The target is a glutaredoxin from Pezizomycotina.

Target sequence: MSAAKTKAQSIIDENPVAVFSKSYCPYCKATKQLLSDAGAKYYTIELDQVDDGADIQAALREINGQSSVPNIYINKKHIGGNSDLQAKKGDLASLLKEAGAV

Starting minibinder sequence: SRRKRRIIRRFRRRLRRSYRRNRRRLRRSERRVYRILFDALDDMLAEENEEILAEYMEFIERKLRRYRRLFRGDYRRLLRLIRRFLR

Computed backbone of the complex, before any changes:
Amino acid sequence: MSAAKTKAQSIIDENPVAVFSKSYCPYCKATKQLLSDAGAKYYTIELDQVDDGADIQAALREINGQSSVPNIYINKKHIGGNSDLQAKKGDLASLLKEAGAV
Amino acid sequence: SRRKRRIIRRFRRRLRRSYRRNRRRLRRSERRVYRILFDALDDMLAEENEEILAEYMEFIERKLRRYRRLFRGDYRRLLRLIRRFLR
Repeated sequence: MSAAKTKAQSIIDENPVAVFSKSYCPYCKATKQLLSDAGAKYYTIELDQVDDGADIQAALREINGQSSVPNIYINKKHIGGNSDLQAKKGDLASLLKEAGAV
Repeated sequence: SRRKRRIIRRFRRRLRRSYRRNRRRLRRSERRVYRILFDALDDMLAEENEEILAEYMEFIERKLRRYRRLFRGDYRRLLRLIRRFLR
């Protein structure tokens, strides 16, 4: 397992909510806003601002099939991107409580 | 729109010219700024939502203004393209 894949998996495993993000991405901003409005604590990593960001992004594609950002995990489960999270808005409070993020 | 895609491509070309001029003296943080801007522009070329495109370009404008000395003589030309895009 590559160092990037190990790092991505560690982020997923260690955080109730993990958002793999890019600082310039409006969809990532929308994801963060929704989570904040729900009162969630979430971990973010800005892949455009770290040296191994491209490697981590490629590793995520290997792990879950998604290369795009935001790449969102709640309770170690792959949620998907912003549209997927927005679609779960009605269930979000329950998901976050289950994850221990609220 | 086709007009906005043309502006994005012109912006990217001028940004690449700016990068080539400065390449030899860029610090790591400055090289990262160029990489971020190119990546954002590439995302914009695949984007169709006009509100999202505006958000991308507003981010680019903020970055350009924060690092204006990096861009030297290209700063005003790049800023003019942003304003045309957002008009």

All structures and binding changes described here are computed predictions, not measurements.

## Candidate 1

The binder mutation p.Asp43Trp is expected to reduce affinity sharply. Asp43, in helix 2, hydrogen-bonds to the target's Tyr24, and with tryptophan there the binder can no longer be placed reliably. A bulky indole probably cannot stand in for a small hydrogen-bond acceptor.

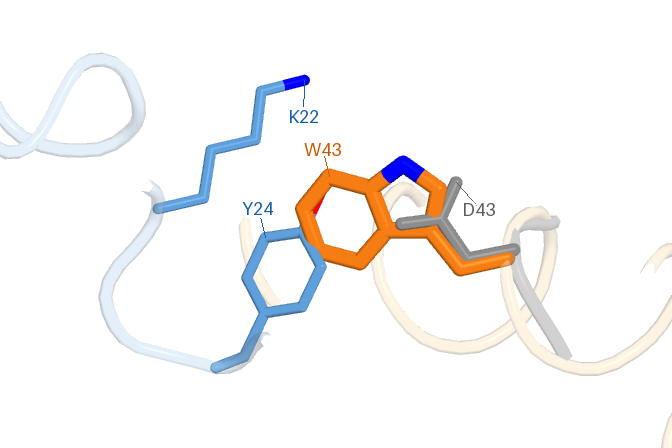
The p.Asp43Trp variant laid onto the earlier pose near target Lys22 and Tyr24, with the old side chain gray, the new one orange and target residues blue. These views use one predicted model apiece and draw its polar contacts as dashes; a bond that most other predictions lack is treated as absent in the text.

## Candidate 2

Together, p.Arg32Ala and p.Ala40Pro in helix 2 are expected to reduce affinity. Arg32 lies against target Gln49 and forms a salt bridge with target Asp51, whereas alanine makes no lasting contact. Pro40 still meets target Tyr24, as Ala40 does, but may strain the helix. Either change could be responsible.

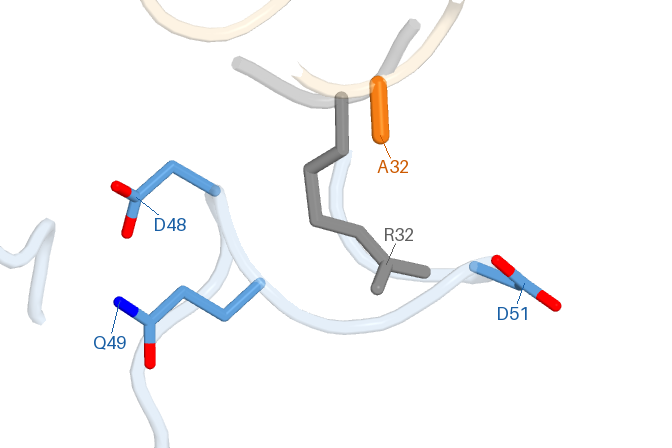
The p.Arg32Ala site with target Asp48, Gln49 and Asp51.

## Candidate 3

With p.Lys63Arg, predicted affinity is essentially unchanged. Lys63, in helix 3, has no persistent contact with the target, and arginine only grazes target Ser23 and Gln49, apparently too lightly to matter. The starting design remains the running best.

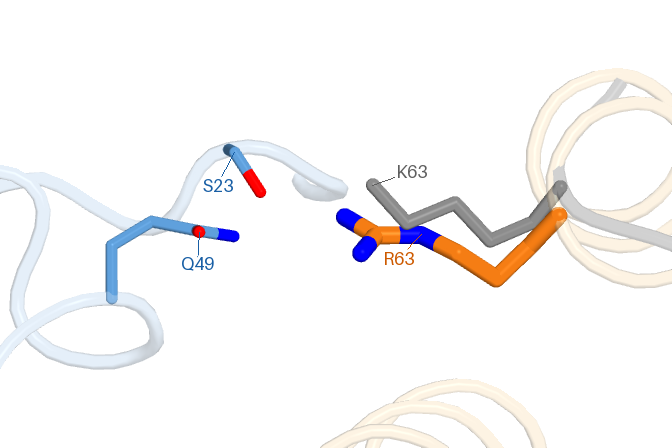
The p.Lys63Arg site with target Ser23 and Gln49.

## Candidate 4

For p.Tyr56Glu, a large loss of affinity is expected. The binder's Tyr56, in helix 3, rests against target Tyr24 and Pro26, and the glutamate variant has no dependable docking position. It likely suffers from putting a charge where a ring covers largely nonpolar surface.

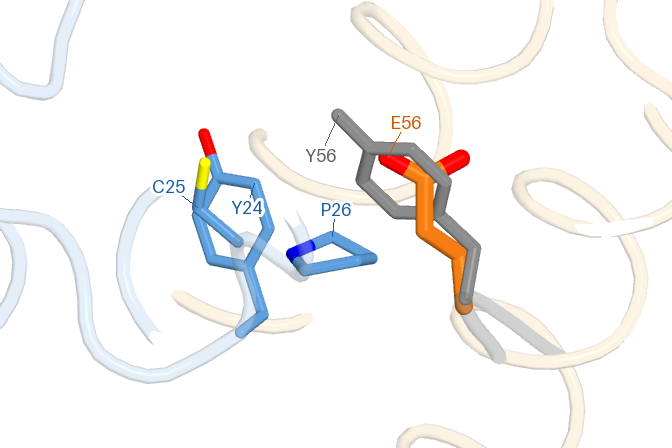
The p.Tyr56Glu site with target Tyr24, Cys25 and Pro26.

## Candidate 5

At the same position, p.Tyr56Ala is also expected to weaken binding greatly. Again the binder's placement becomes uncertain. Alanine is uncharged and suits a helix, so losing the ring against target Tyr24 and Pro26 seems damaging enough in itself.

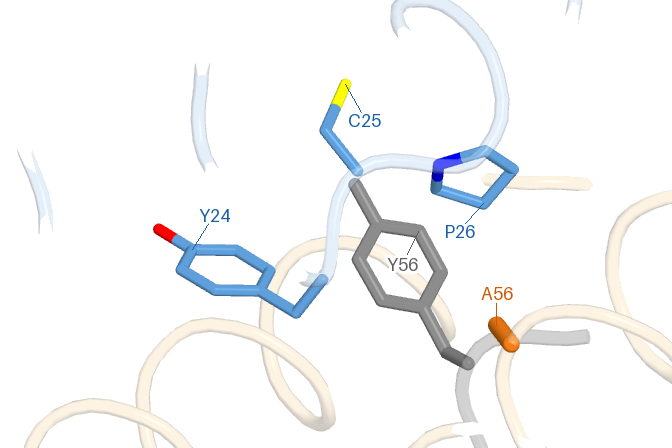
The p.Tyr56Ala site with target Tyr24, Cys25 and Pro26.

## Candidate 6

Combining p.Asp39Leu with p.Glu47Phe is expected to cut affinity severely. Asp39, in helix 2, touches target Tyr24, while Glu47, in the following loop, lies along target Tyr27 and hydrogen-bonds to it. The variant yields no trustworthy complex. Neither new side chain can hydrogen-bond, which may matter, but their effects cannot be separated.

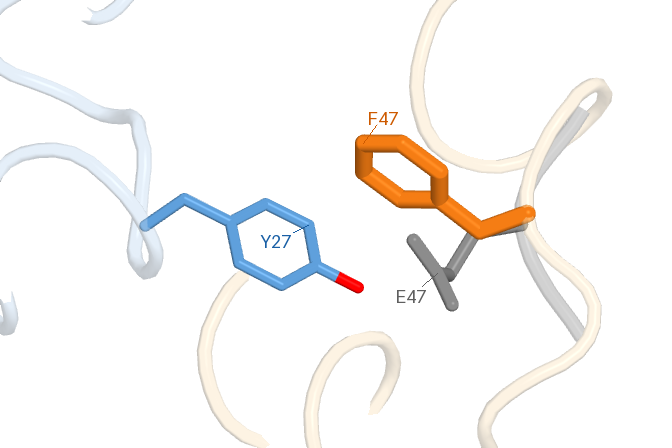
The variant carrying p.Glu47Phe laid onto the earlier pose, beside target Tyr27.

## Candidate 7

A steep drop in affinity is expected from p.Asp43Val. The binder again lacks a reliable placement. Valine is close to aspartate in size, so bulk alone cannot explain both substitutions at 43. Neither valine nor tryptophan can accept the hydrogen bond from target Tyr24, which is the likelier common cause.

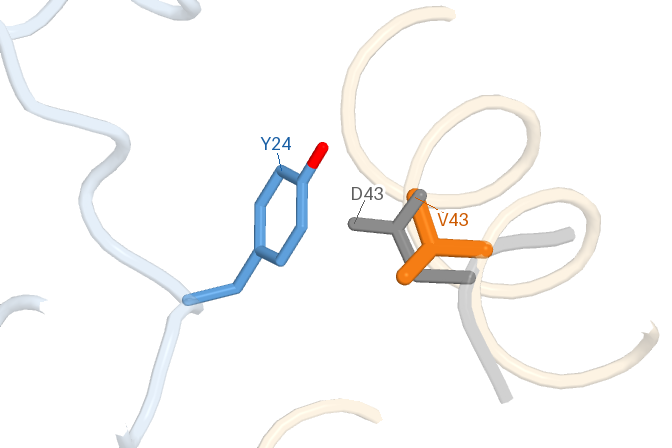
The p.Asp43Val site with target Tyr24.

## Candidate 8

The pair p.Arg32Leu and p.Glu47Ala is expected to reduce affinity greatly. Leucine cannot reproduce Arg32's salt bridge with target Asp51, nor alanine Glu47's hydrogen bond with target Tyr27, and no convincing complex emerges. Removing polar anchors at both ends of the interface plausibly explains this, though each one's share is unknown.

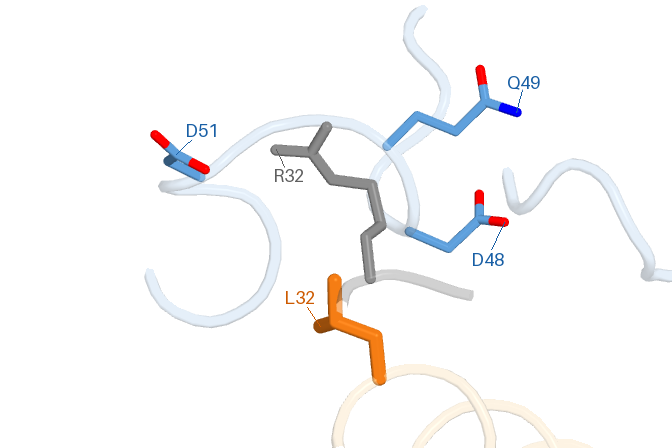
The p.Arg32Leu site with target Asp48, Gln49 and Asp51.

## Candidate 9

Introducing p.Arg28Tyr and p.Ile36Phe into helix 2 lowers the expected affinity. In the running best, Arg28 forms a salt bridge with target Asp51, and Ile36 fits against target Tyr24 and Asp48. The variant's docking is uncertain, so the lost charge and crowding by phenylalanine both remain possible causes.

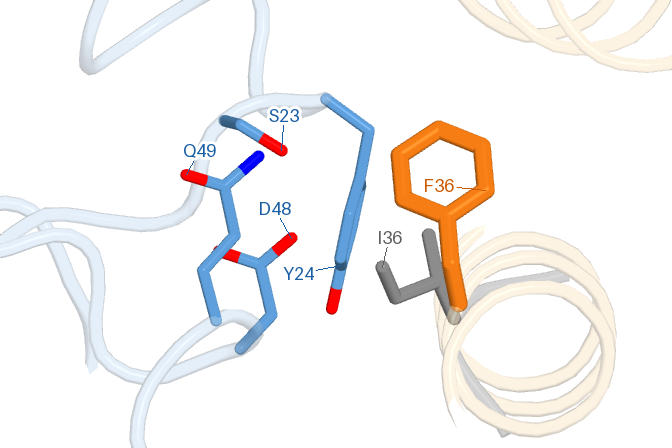
The p.Ile36Phe site with target Ser23, Tyr24, Asp48 and Gln49.

## Candidate 10

On its own, p.Ile36His is expected to reduce affinity substantially. Isoleucine's contacts with target Tyr24 and Asp48 give way to a complex that cannot be modelled with confidence. Taken with the phenylalanine variant, this suggests that a flat ring fits the space poorly.

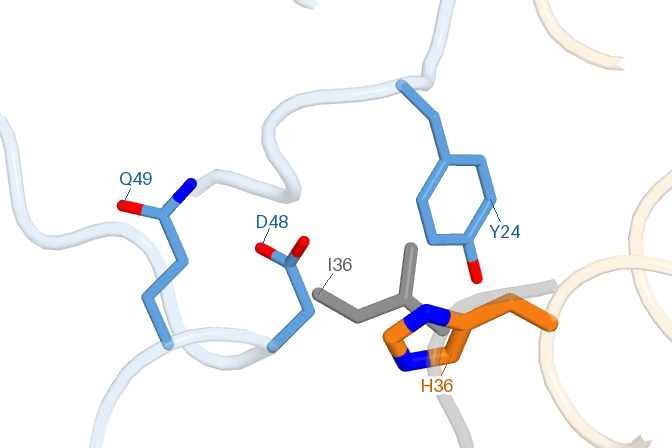
The p.Ile36His site with target Tyr24, Asp48 and Gln49.

## Candidate 11

Expected affinity falls a long way with p.Tyr56His. Histidine keeps a ring, yet the binder finds no settled position. Being smaller and more polar, it probably cannot cover target Tyr24 and Pro26 as tyrosine does, a shortcoming it shares with glutamate and alanine.

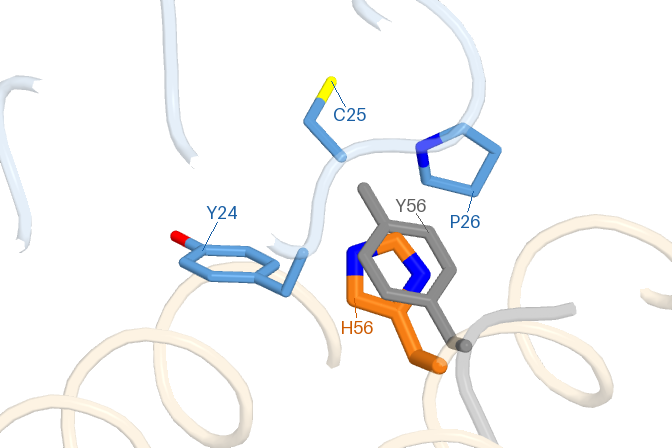
The p.Tyr56His site with target Tyr24, Cys25 and Pro26.

## Candidate 12

The mutation p.Phe59Trp is expected to enhance affinity greatly. Phe59, in helix 3, contacts only Tyr24 on the target. Tryptophan keeps that contact, extends onto target Ser23 and hydrogen-bonds to its backbone. The indole offers a broader face and an NH donor that phenylalanine lacks, and both likely help. This candidate becomes the running best.

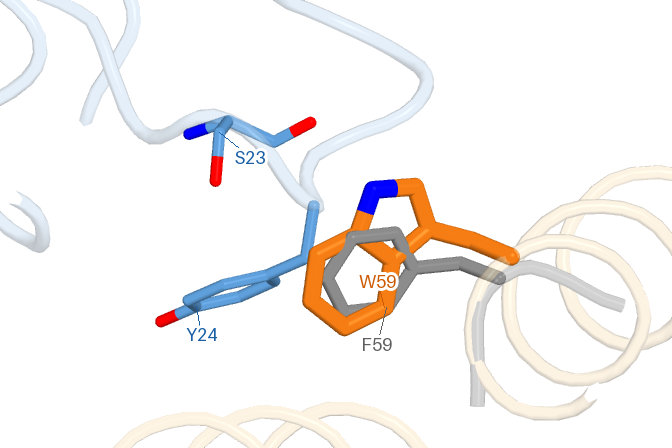
The p.Phe59Trp site with target Ser23 and Tyr24.

## Candidate 13

Adding p.Ile52Met and p.Lys63Thr, both in helix 3, is expected to enhance affinity further. Met52 lies against target Pro26 and Tyr27, as isoleucine does, and position 63 has no lasting contact before or after. Elsewhere, binder Asp43 now also nestles against target Tyr24, and binder Glu55 gains a salt bridge with target Lys29. Flexible methionine may let the helices settle more snugly, but neither mutation can be credited alone. Both join Trp59 in the running best.

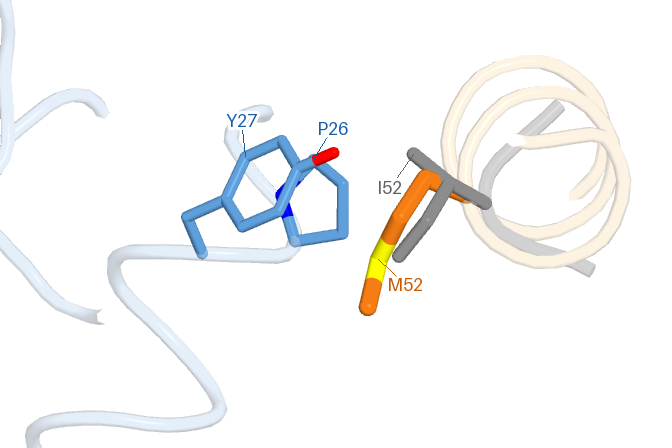
The p.Ile52Met site with target Pro26 and Tyr27.

## Candidate 14

With p.Arg32Val, affinity is expected to fall sharply. Valine keeps neither the contact with target Gln49 nor the salt bridge with target Asp51, and the binder shifts. Its Ile36 leaves target Asp48, and its Asp39 and Asp43 lose their packing against target Tyr24.

New contacts appear but seem not to compensate: binder Asp43 pairs with target Lys22, binder Asn49 makes a backbone hydrogen bond with target Tyr27, and binder Met52 reaches target Ala30. This single mutation suggests that Arg32 holds helix 2 in place, consistent with the alanine and leucine variants.

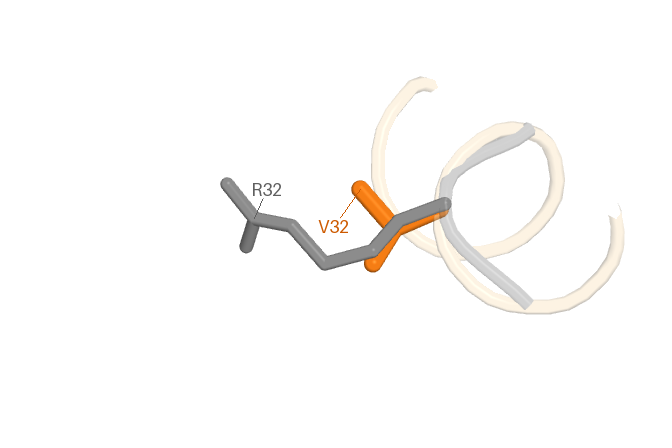
The p.Arg32Val site with the old binder laid onto the new pose, where no target residue is close enough to be drawn.

## Candidate 15

A gain in affinity is expected from p.Ile36Thr with p.Ala46Lys, both in helix 2. Thr36 keeps isoleucine's contact with target Tyr24 but gives up the one with target Asp48, while neither alanine nor lysine at 46 steadily touches the target. The contacts do not explain the gain, and the mutations are not tested separately. Threonine is compact and branched, so it may fit where rings do not. Both mutations pass into the running best.

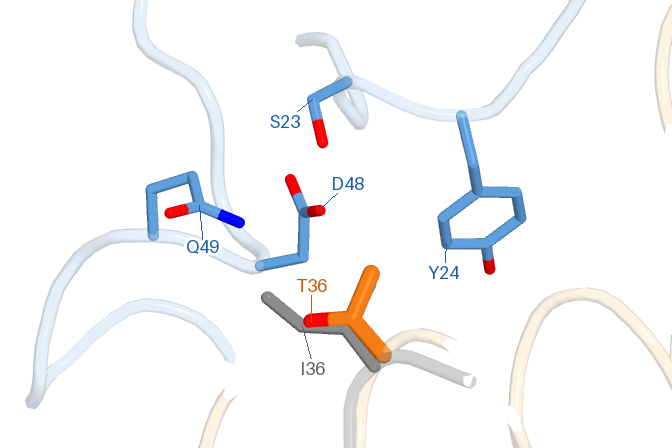
The p.Ile36Thr site with target Ser23, Tyr24, Asp48 and Gln49.

## Candidate 16

Pairing p.Glu47Lys with p.Glu55Pro is expected to reduce affinity heavily. Lys47 only brushes target Tyr27, losing glutamate's hydrogen bond. Pro55 still meets target Pro26 but forfeits the salt bridge with target Lys29 and may distort helix 3. Binder Asp43 also loses its hydrogen bond to target Tyr24. Binder Asp39 now bonds to that tyrosine and pairs with target Lys22, and binder Thr36 reaches target Asp48, but these gains appear insufficient. Either mutation could drive the loss.

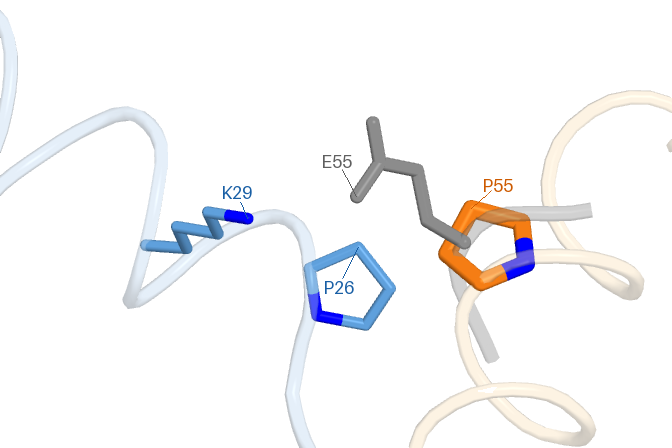
The p.Glu55Pro site with target Pro26 and Lys29.

## What the target wants

The best design overall is candidate 15, carrying p.Ile36Thr, p.Ala46Lys, p.Ile52Met, p.Phe59Trp and p.Lys63Thr. Its interface is modelled with confidence, and its expected affinity is far above that of the starting design.

Final sequence: SRRKRRIIRRFRRRLRRSYRRNRRRLRRSERRVYRTLFDALDDMLKEENEEMLAEYMEWIERTLRRYRRLFRGDYRRLLRLIRRFLR

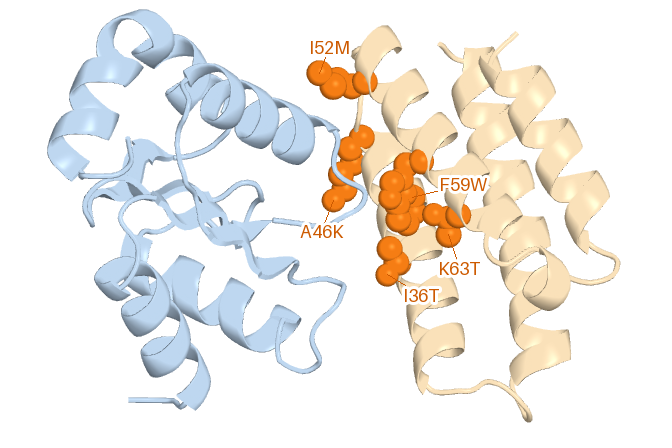
The whole final complex, with the target pale blue, the binder pale orange and side chains that differ from the start as orange spheres.

The predictions favor a binder that surrounds the target's Tyr24 and covers neighboring Pro26. On helix 3, that means large aromatics: tyrosine at 56 to span both residues, and tryptophan at 59 to reach the backbone of target Ser23. Methionine at 52 suits target Pro26 and Tyr27. On helix 2, Thr36, Asp39 and Ala40 line the tyrosine, and Asp43 supplies a hydrogen-bond acceptor.

Around this core, the predictions favor keeping the polar anchors. Binder Arg32 pairs with target Asp51 and, in the final complex, hydrogen-bonds to the backbone of target Gln49. Binder Glu47 bonds to target Tyr27, and binder Glu55 pairs with target Lys29, although these two glutamates are only ever changed alongside other residues.

The changes to avoid, on this computed evidence, are smaller or more polar residues at 56, nonpolar replacements at 32 or 43, rings at 36 and, more tentatively, prolines within the contacting helices.